Scientist: The target is a polyhydroxyalkanoic acid system family protein from a Xanthomonadales bacterium: MSSILIIHQHNCSKNEACQRAEHMLDDIANDYNLKIEHDGDGQIYFSGSGIQGEVEINHEEIHISASLGFLMLAFKPIISDKIKNKLEEIF

The starting binder is an antibody Fv, numbered sequentially along each chain: VH: QVKLVESGGGVVQPGRSLRLSCEASGFTVSKYLMHWVRQAPGKGLEWVAVITGREGNTYYADSVKGRFTISRDNSKNTVFMQMDSLRAEDTAVYYCHRFSGQFGKANDYWGQGTLVTVSS VL: DIQMTQSPSTLSASVGDRVTITCRASQSIFFNLAWYQQKAGKAPKLLIYKASKLQSGVPSRFSGSGSETDFTLTISSLQPDDVATYYCQQYQPPPRTFGQGTKVEIK

Structure prediction before any mutation:
């Protein structure tokens, strides 16, 4: 099994960071047909064929962790780079 | 202050139904994953069901799929579990549980539990 | 469903002993593992979250380690107050699952 862990700093309020992260996740979910589920302020789960994970937002950072199934292993660098690039764009 | 209070447990015969309630205070149930966890006498903890916050999606343990239904009433800030076709192996204390474990902080809240006994 | 295999089922040790309990997941759960302590007649109490983070108010003799599939709870010096049953729980996106439990006793 392969995993992605990304930690990104932000200078927004927690509420603003959550709004921006939700927008980013909506875009990614549409592109990859992922299901998004929320658990209180700042915790978001995503899942789809061959990928699952979570986004955690606190007052200073965004943490993204994703587990890739066997069929998605070859896409790990692409997925990781795409997430990092999106975070740079929105934060 | 966060508080969870379960009710609706009792003694019933196999094949009958019960409805459990979990009344929450100190937070809005529709924002959080809300779980039912059970423990048969002298046995370990078993996760049973969840209803997700904003989306209202439901997930169940294989042992209860098709027989139990989790739901909620946001106006009463209450989570329910309808338990149909009850079996002896459903005998347990049923806990309402809210949990999140993030980097830097965890929230862990349990109710007092409500006992369900299924016997002839 | 992700299965959690906890070992040992029962553990007997002396006061002051180092105690180790293991938990193995059937697939990667990253760091999304919690450890609970449960004493007879009470609801479980959270000890560790994110595999290694100590919950507020929990004695520092408790520690957790591991990631992905293999996790360990350690009690560095067993105390009489630690007699309890311990459970691991994976908390990936639902469904969630508990380990079978480890009963810790004092000799």
């Amino acid at each position: 099994m392969s995993s992605i862990l990304i930690i990104h700093q932000h200078n927004c309020s927690k509420n603003e960071a959550c709004q921006r992260a939700e927008h980013m996740l909506d875009d990614i979910a549409n592109d990859y047909n992922l299901k998004i589920e929320h658990d209180g302020d700042g915790q978001i789960y995503f899942s789809g064929s061959g990928i699952q994970g979570e986004v955690e937002i606190n007052h200073e950072e965004i943490h993204i962790s994703a587990s890739l199934g066997f069929l998605m292993l070859a896409f790990k660098p692409i997925i990781s780079d795409k997430i990092k690039n999106k975070l740079e764009e929105i934060f | 202050q966060v508080k969870l209070v379960e009710s609706g447990g009792g003694v019933v015969q196999p094949g009958r139904s019960l409805r459990l309630s979990c009344e929450a205070s100190g937070f809005t149930v529709s924002k959080y994953l809300m779980h039912w966890v059970r423990q048969a006498p002298g046995k370990g903890l078993e996760w049973v069901a969840v209803i997700t916050g904003r989306e209202g999606n439901t997930y169940y343990a294989d042992s209860v799929k098709g027989r139990f239904t989790i739901s909620r009433d946001n106006s009463k800030n209450t989570v329910f579990m309808q338990m149909d076709s009850l079996r002896a192996e459903d005998t347990a204390v049923y806990y309402c549980h809210r949990f999140s474990g993030q980097f830097g902080k965890a929230n862990d809240y349990w109710g007092q539990g409500t006992l369900v006994t299924v016997s002839s | 469903d992700i299965q959690m295999t906890q070992s040992p089922s029962t553990l007997s040790a002396s006061v002051g002993d180092r105690v180790t309990i293991t938990c193995r997941a059937s697939q990667s759960i990253f760091f999304n593992l919690a450890w609970y302590q449960q004493k007879a007649g009470k609801a479980p109490k959270l000890l560790i979250y994110k595999a290694s983070k100590l919950q507020s108010g929990v004695p520092s003799r408790f520690s957790g380690s591991g990631s992905e599939t293999d996790f360990t709870l350690t009690i560095s010096s067993l105390q009489p107050d630690d007699v309890a049953t311990y459970y691991c729980q994976q908390y990936q996106p639902p469904p969630r699952t508990f380990g079978q439990g480890t009963k810790v006793e004092i000799k």

Where does it sit?

Colleague: Mainly across the target's strands and the loop around target G40. VH covers target K35 through Y45 and reaches E22 on a helix, while VL lies over target S3, Y45, E54, E56, S65 and A66. All structures and outcomes here are computed, with binding judged from modelled complexes rather than measured.

Scientist: What does VH R54V do in CDR-H2?

Colleague: Predicted binding is far weaker. The arginine forms a salt bridge with target E22 and rests against target H38. With valine there is no reliable placement of the antibody, so I can only infer that the arginine's reach and charge matter.

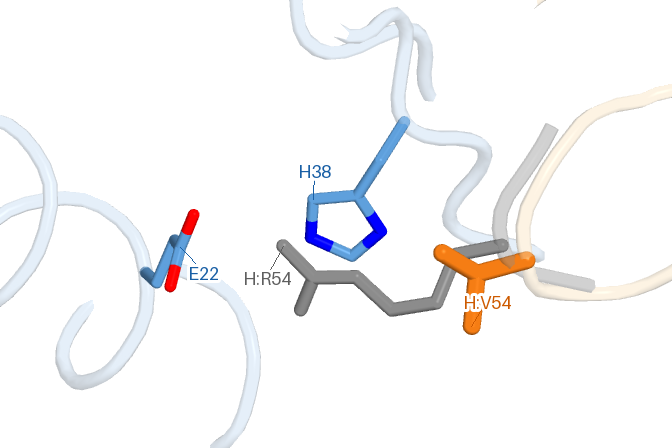
VH R54V near target E22 and H38, with the old side chain gray, the new one orange and target residues blue. The close-ups each come from a single predicted structure, whose polar contacts are dashed; the text counts only contacts that most of the models share.

Scientist: And VL P93E, in CDR-L3?

Colleague: That also gives much weaker predicted binding than the start. Proline lies against target Y45, whereas the glutamate candidate has no dependable pose. It may suffer from losing a rigid loop residue, or from bringing negative charge to an acidic surface.

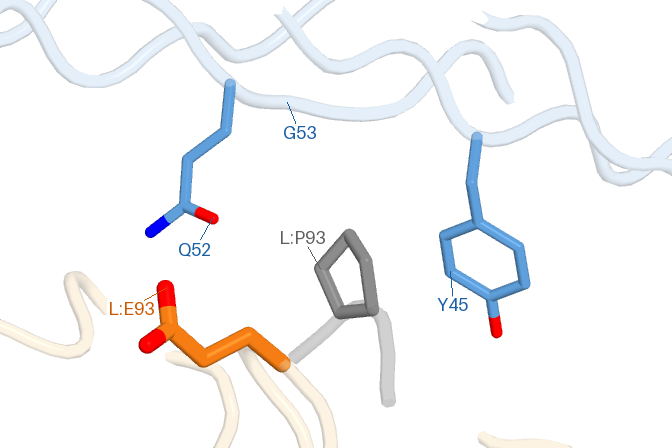
VL P93E laid onto the earlier design's pose, with target Y45, Q52 and G53.

Scientist: How about VH N57V in CDR-H2?

Colleague: Predicted binding weakens sharply. Asparagine hydrogen-bonds to target E37, which a valine side chain cannot do. That is a plausible cause, though the new complex is too uncertain to inspect.

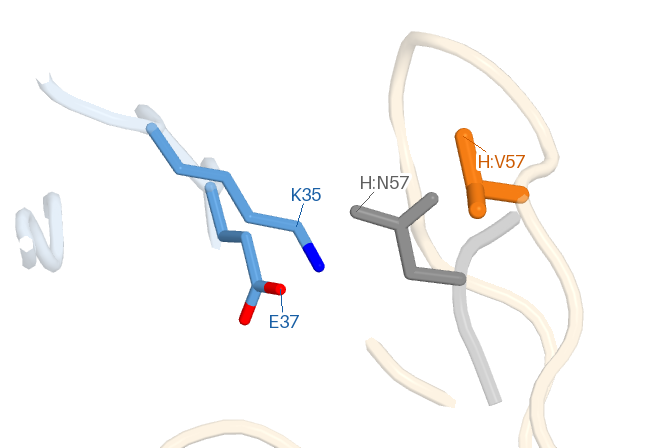
VH N57V beside target K35 and E37.

Scientist: What happens with VL Q92F in CDR-L3?

Colleague: Predicted binding is stronger, and this candidate becomes the running best. Glutamine has no consistent partner, while phenylalanine settles against target Q52 and G53. Glycine leaves a strand's backbone accessible, which may suit a flat ring.

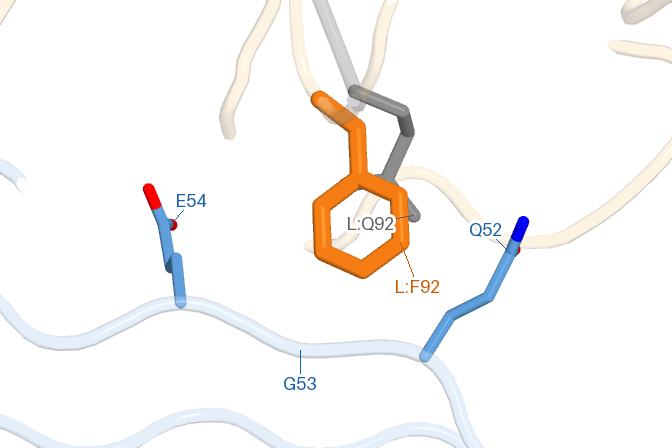
VL Q92F with target Q52, G53 and E54.

Scientist: On top of that, VH G101I in CDR-H3?

Colleague: It strengthens predicted binding and joins VL Q92F in the running best. Glycine only grazes target E56; isoleucine makes a backbone hydrogen bond to target Q43. Its neighbours change too. VH Q102 trades target Q43 and E56 for the D39 backbone and G40, VH F103 reaches target K14, and VH R98 loses a salt bridge to target D41. The benefit may come from reseating the whole loop.

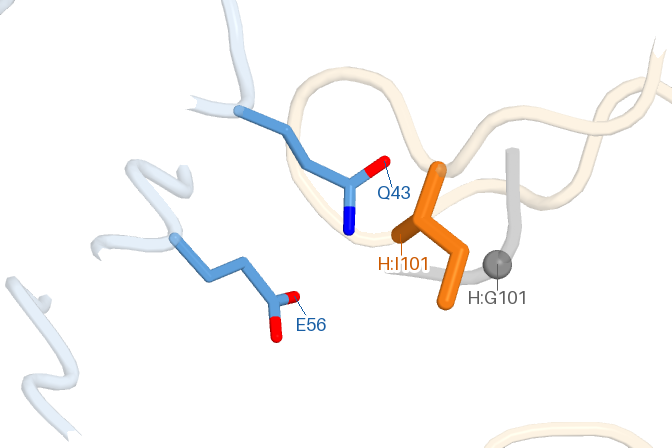
VH G101I with target Q43 and E56, the old binder laid onto the new pose.

Scientist: What about its neighbour, VH Q102Y?

Colleague: Predicted binding is about the same, so glutamine stays. Its hydrogen bonds to the backbone of target D39, D41 and G42 give way to tyrosine packing against target K14 and D41. The new packing perhaps offsets the lost bonds.

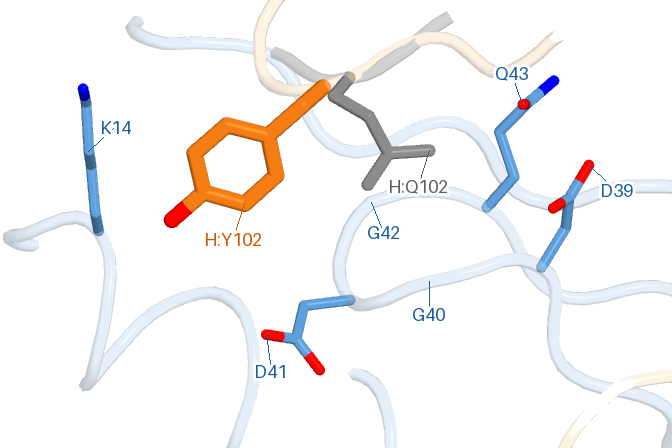
VH Q102Y with target K14 and D39 through Q43.

Scientist: How does VH L33R fare in CDR-H1?

Colleague: It is predicted to bind more weakly than the running best. Arginine keeps leucine's backbone hydrogen bond and packing with target D39, adding a salt bridge to target E37 and contact with Y45. However, hydrogen bonds disappear between VH R54 and target H38, VH I101 and target Q43, and VH F103 and target I57. Accommodating the long, charged side chain may cost more than the bridge returns.

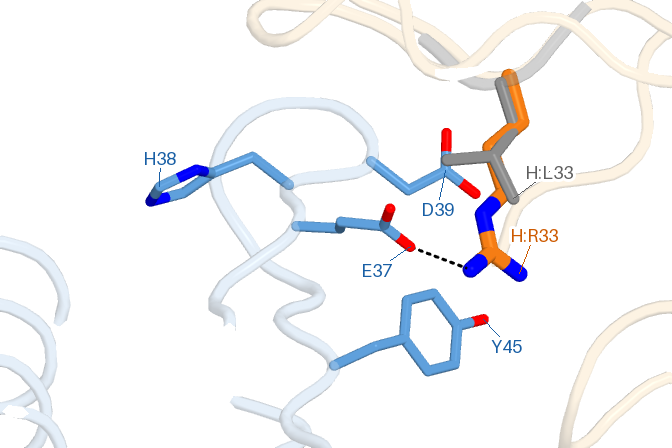
VH L33R among target E37, H38, D39 and Y45.

Scientist: And VH F103L in CDR-H3?

Colleague: Weaker predicted binding. Phenylalanine nestles among target K14, C18, D41, G42 and I57 through H59, with a backbone-to-backbone hydrogen bond to I57. Leucine retains only target K14, N58 and H59, suggesting that it is too small to fill this space between helix and loops.

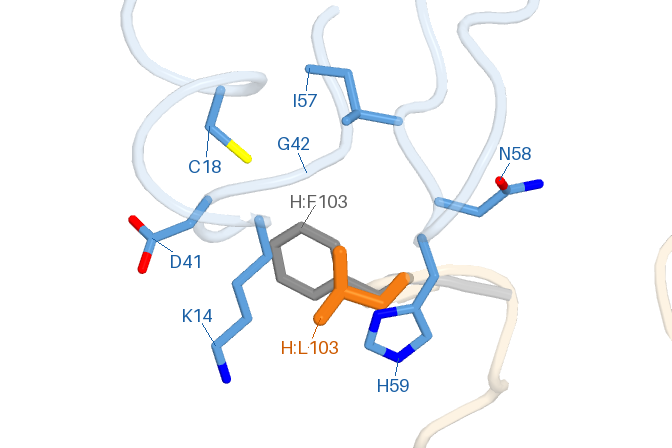
VH F103L with target K14, C18, D41, G42 and I57 through H59.

Scientist: What does VH Y59L do in CDR-H2?

Colleague: Predicted binding weakens. Tyrosine hydrogen-bonds to target K35 and E37 and leans on the latter, while leucine makes no lasting contact. These charged partners probably need the hydroxyl and the ring's reach.

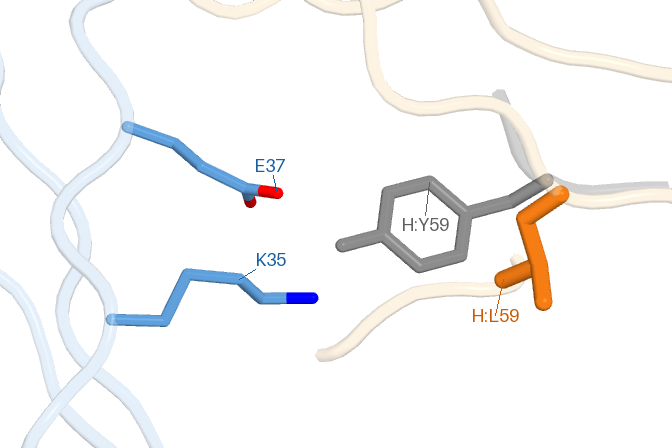
VH Y59L beside target K35 and E37.

Scientist: Back in CDR-L3, what about VL F92S?

Colleague: The prediction is weaker binding, so phenylalanine stays. Its ring covers target Q52, G53 and E54, whereas serine merely brushes target Y45 and E54. Hydrogen bonds from VH R54, I101 and Q102 also drop out, so the cost may extend beyond local packing.

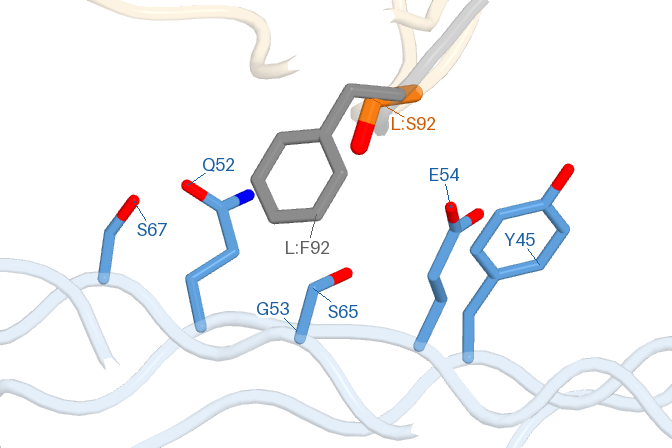
VL F92S with target Y45, Q52 through E54, S65 and S67.

Scientist: And VH T52I in CDR-H2?

Colleague: Predicted binding hardly moves, and threonine is retained. Both side chains branch close to the backbone and rest against target E37, so threonine's hydroxyl appears dispensable.

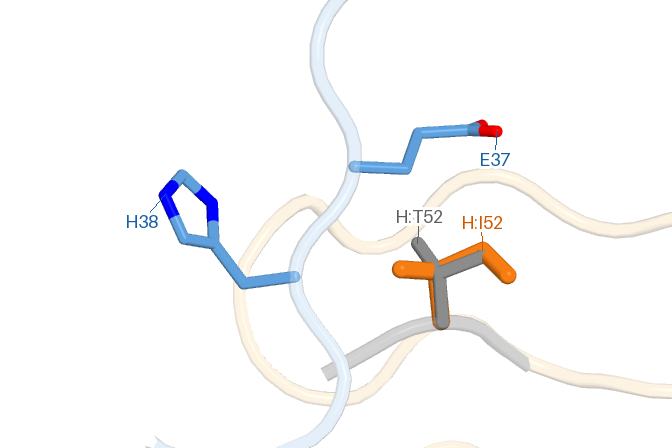
VH T52I next to target E37 and H38.

Scientist: What comes of VH Q102E in CDR-H3?

Colleague: There is no real change in predicted binding, and the running best stands. Glutamate keeps the hydrogen bond to the target D41 backbone, loses those to target D39 and G42, and puts its charge near the acidic D41 side chain. The contacts don't explain why that is tolerated.

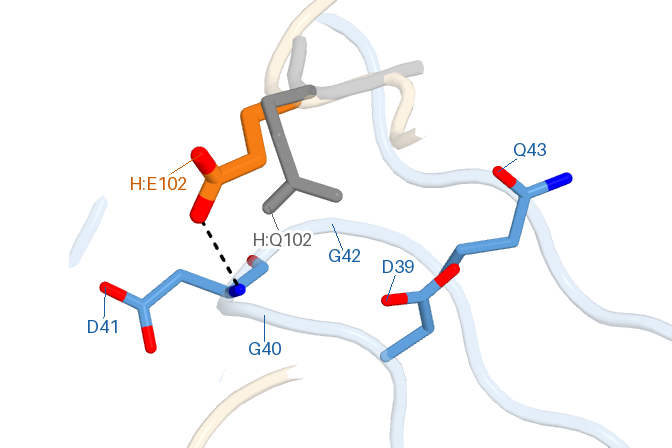
VH Q102E alongside target D39 through Q43.

Scientist: How about VL F30I in CDR-L1?

Colleague: Predicted binding stays level, so this candidate is not adopted. Isoleucine covers target S3, S65 and A66 just as phenylalanine does, and framework residue VL E68 gains a hydrogen bond to target S3. This patch of small residues seems to accept either hydrophobic shape.

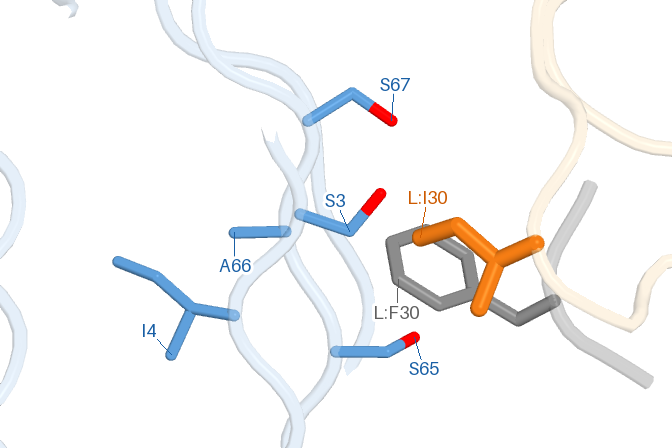
VL F30I with target S3, I4 and S65 through S67.

Scientist: What happens with VH G53Y in CDR-H2?

Colleague: Binding is predicted to be far weaker. Glycine's backbone hydrogen-bonds to that of target H38, and with tyrosine no convincing complex emerges. Such a close approach probably leaves no room for a large ring.

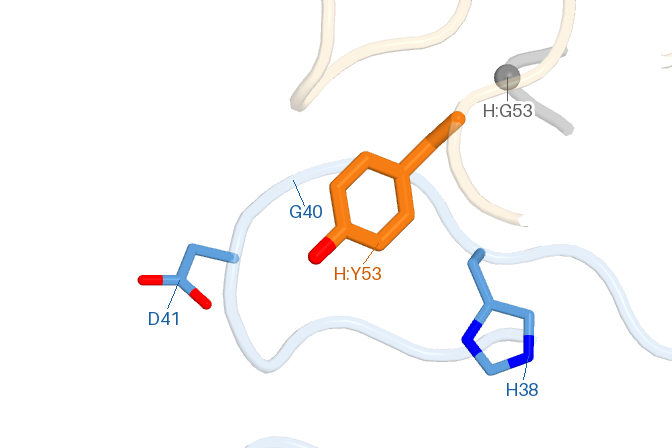
VH G53Y near target H38, G40 and D41.

Scientist: And VL K50D in CDR-L2?

Colleague: It greatly weakens predicted binding. Lysine makes a salt bridge with target E56 and a hydrogen bond to target H63. The aspartate candidate's placement is uncertain, but reversing the charge would plausibly turn attraction into repulsion.

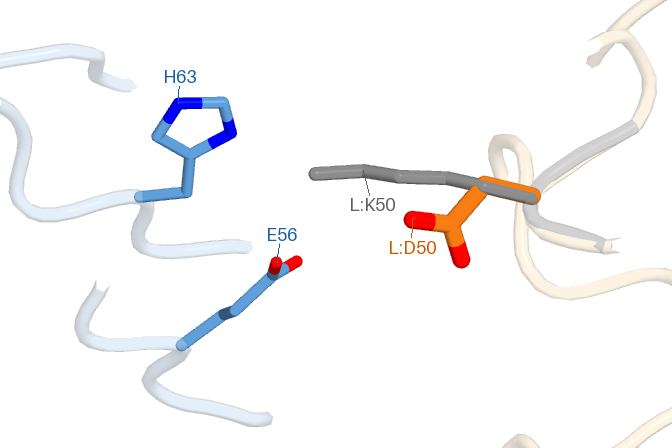
VL K50D laid onto the earlier design's pose, with target E56 and H63.

Scientist: What about VH L33F + VL F30I + VL N32L, across CDR-H1 and CDR-L1?

Colleague: Together they give stronger predicted binding, and all three enter the running best. VH F33 keeps leucine's contacts with target D39 and also lies against target E37, H38 and Y45. VL I30 extends that position's coverage to target L5 and S67, and VL L32 replaces a hydrogen bond to target E54 with packing. Elsewhere, VL F31 meets target L5 and VH I101 meets target E56, while VL R96 loses a salt bridge to target D39.

Broader packing is a likely explanation, but no single substitution can take the credit. Only VL F30I has a candidate of its own, and there it makes little difference.

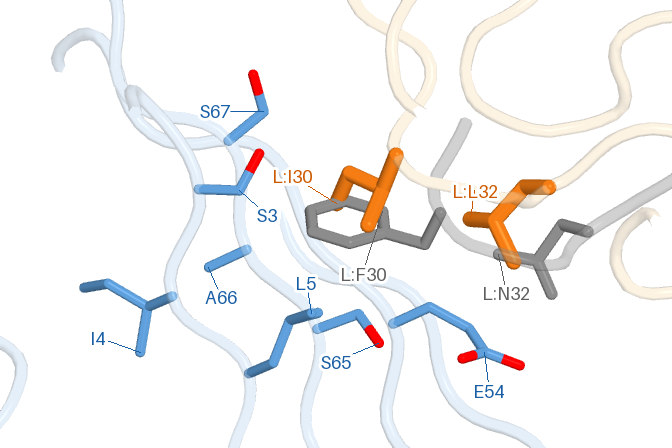
VL F30I + VL N32L with target S3 through L5, E54 and S65 through S67.

Scientist: From there, what does VL F92N do in CDR-L3?

Colleague: Predicted binding is essentially unchanged, and phenylalanine is kept. The ring's packing against target Q52 and G53 gives way to glancing contact with target Y45 and Q52, while VL P93 picks up target Y45 and S47. That neighbour may compensate. The ring seems optional here, although the serine comparison comes from a different background.

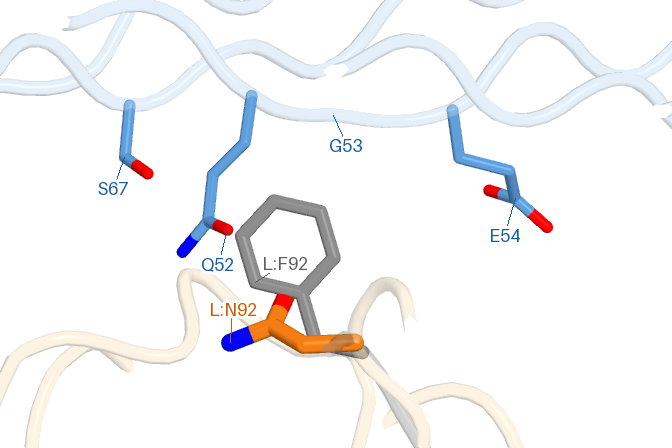
VL F92N with target Q52, G53, E54 and S67.

Scientist: Which design is best overall?

Colleague: The one carrying VH L33F+G101I and VL F30I+N32L+Q92F. Its modelled interface is confident, and its predicted binding is far stronger than the start's. Its sequence is: VH: QVKLVESGGGVVQPGRSLRLSCEASGFTVSKYFMHWVRQAPGKGLEWVAVITGREGNTYYADSVKGRFTISRDNSKNTVFMQMDSLRAEDTAVYYCHRFSIQFGKANDYWGQGTLVTVSS VL: DIQMTQSPSTLSASVGDRVTITCRASQSIIFLLAWYQQKAGKAPKLLIYKASKLQSGVPSRFSGSGSETDFTLTISSLQPDDVATYYCQQYFPPPRTFGQGTKVEIK

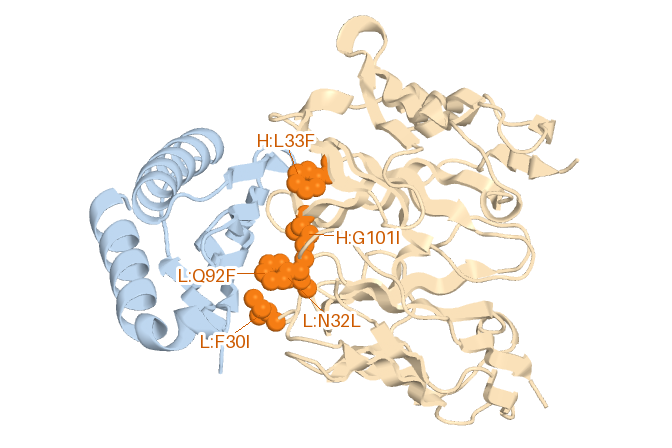
The whole final complex, with the target pale blue, the binder pale orange and side chains that differ from the start as orange spheres.

Scientist: So what does this target want from a binder?

Colleague: The predictions favor matched polar partners for its acidic residues: positive charges at VH R54 and VL K50 for target E22 and E56, and hydrogen-bonding side chains at VH N57 and Y59 for target E37. They also favor a tiny residue at VH G53, proline at VL P93, and a large aromatic at VH F103.

Around those anchors, they favor isoleucine at VH 101 and, as a group, hydrophobic side chains at VH 33, VL 30 and VL 32. At VL 92, phenylalanine does better than glutamine or serine, though asparagine matches it in the final background. VH 52 and VH 102 tolerate the alternatives tried.

They argue against making the polar anchors aliphatic, putting acids at VL 50 or VL 93, crowding VH 53, or shrinking VH 103. Arginine at VH 33 is also disfavored, a reminder to weigh a new salt bridge against the contacts lost elsewhere.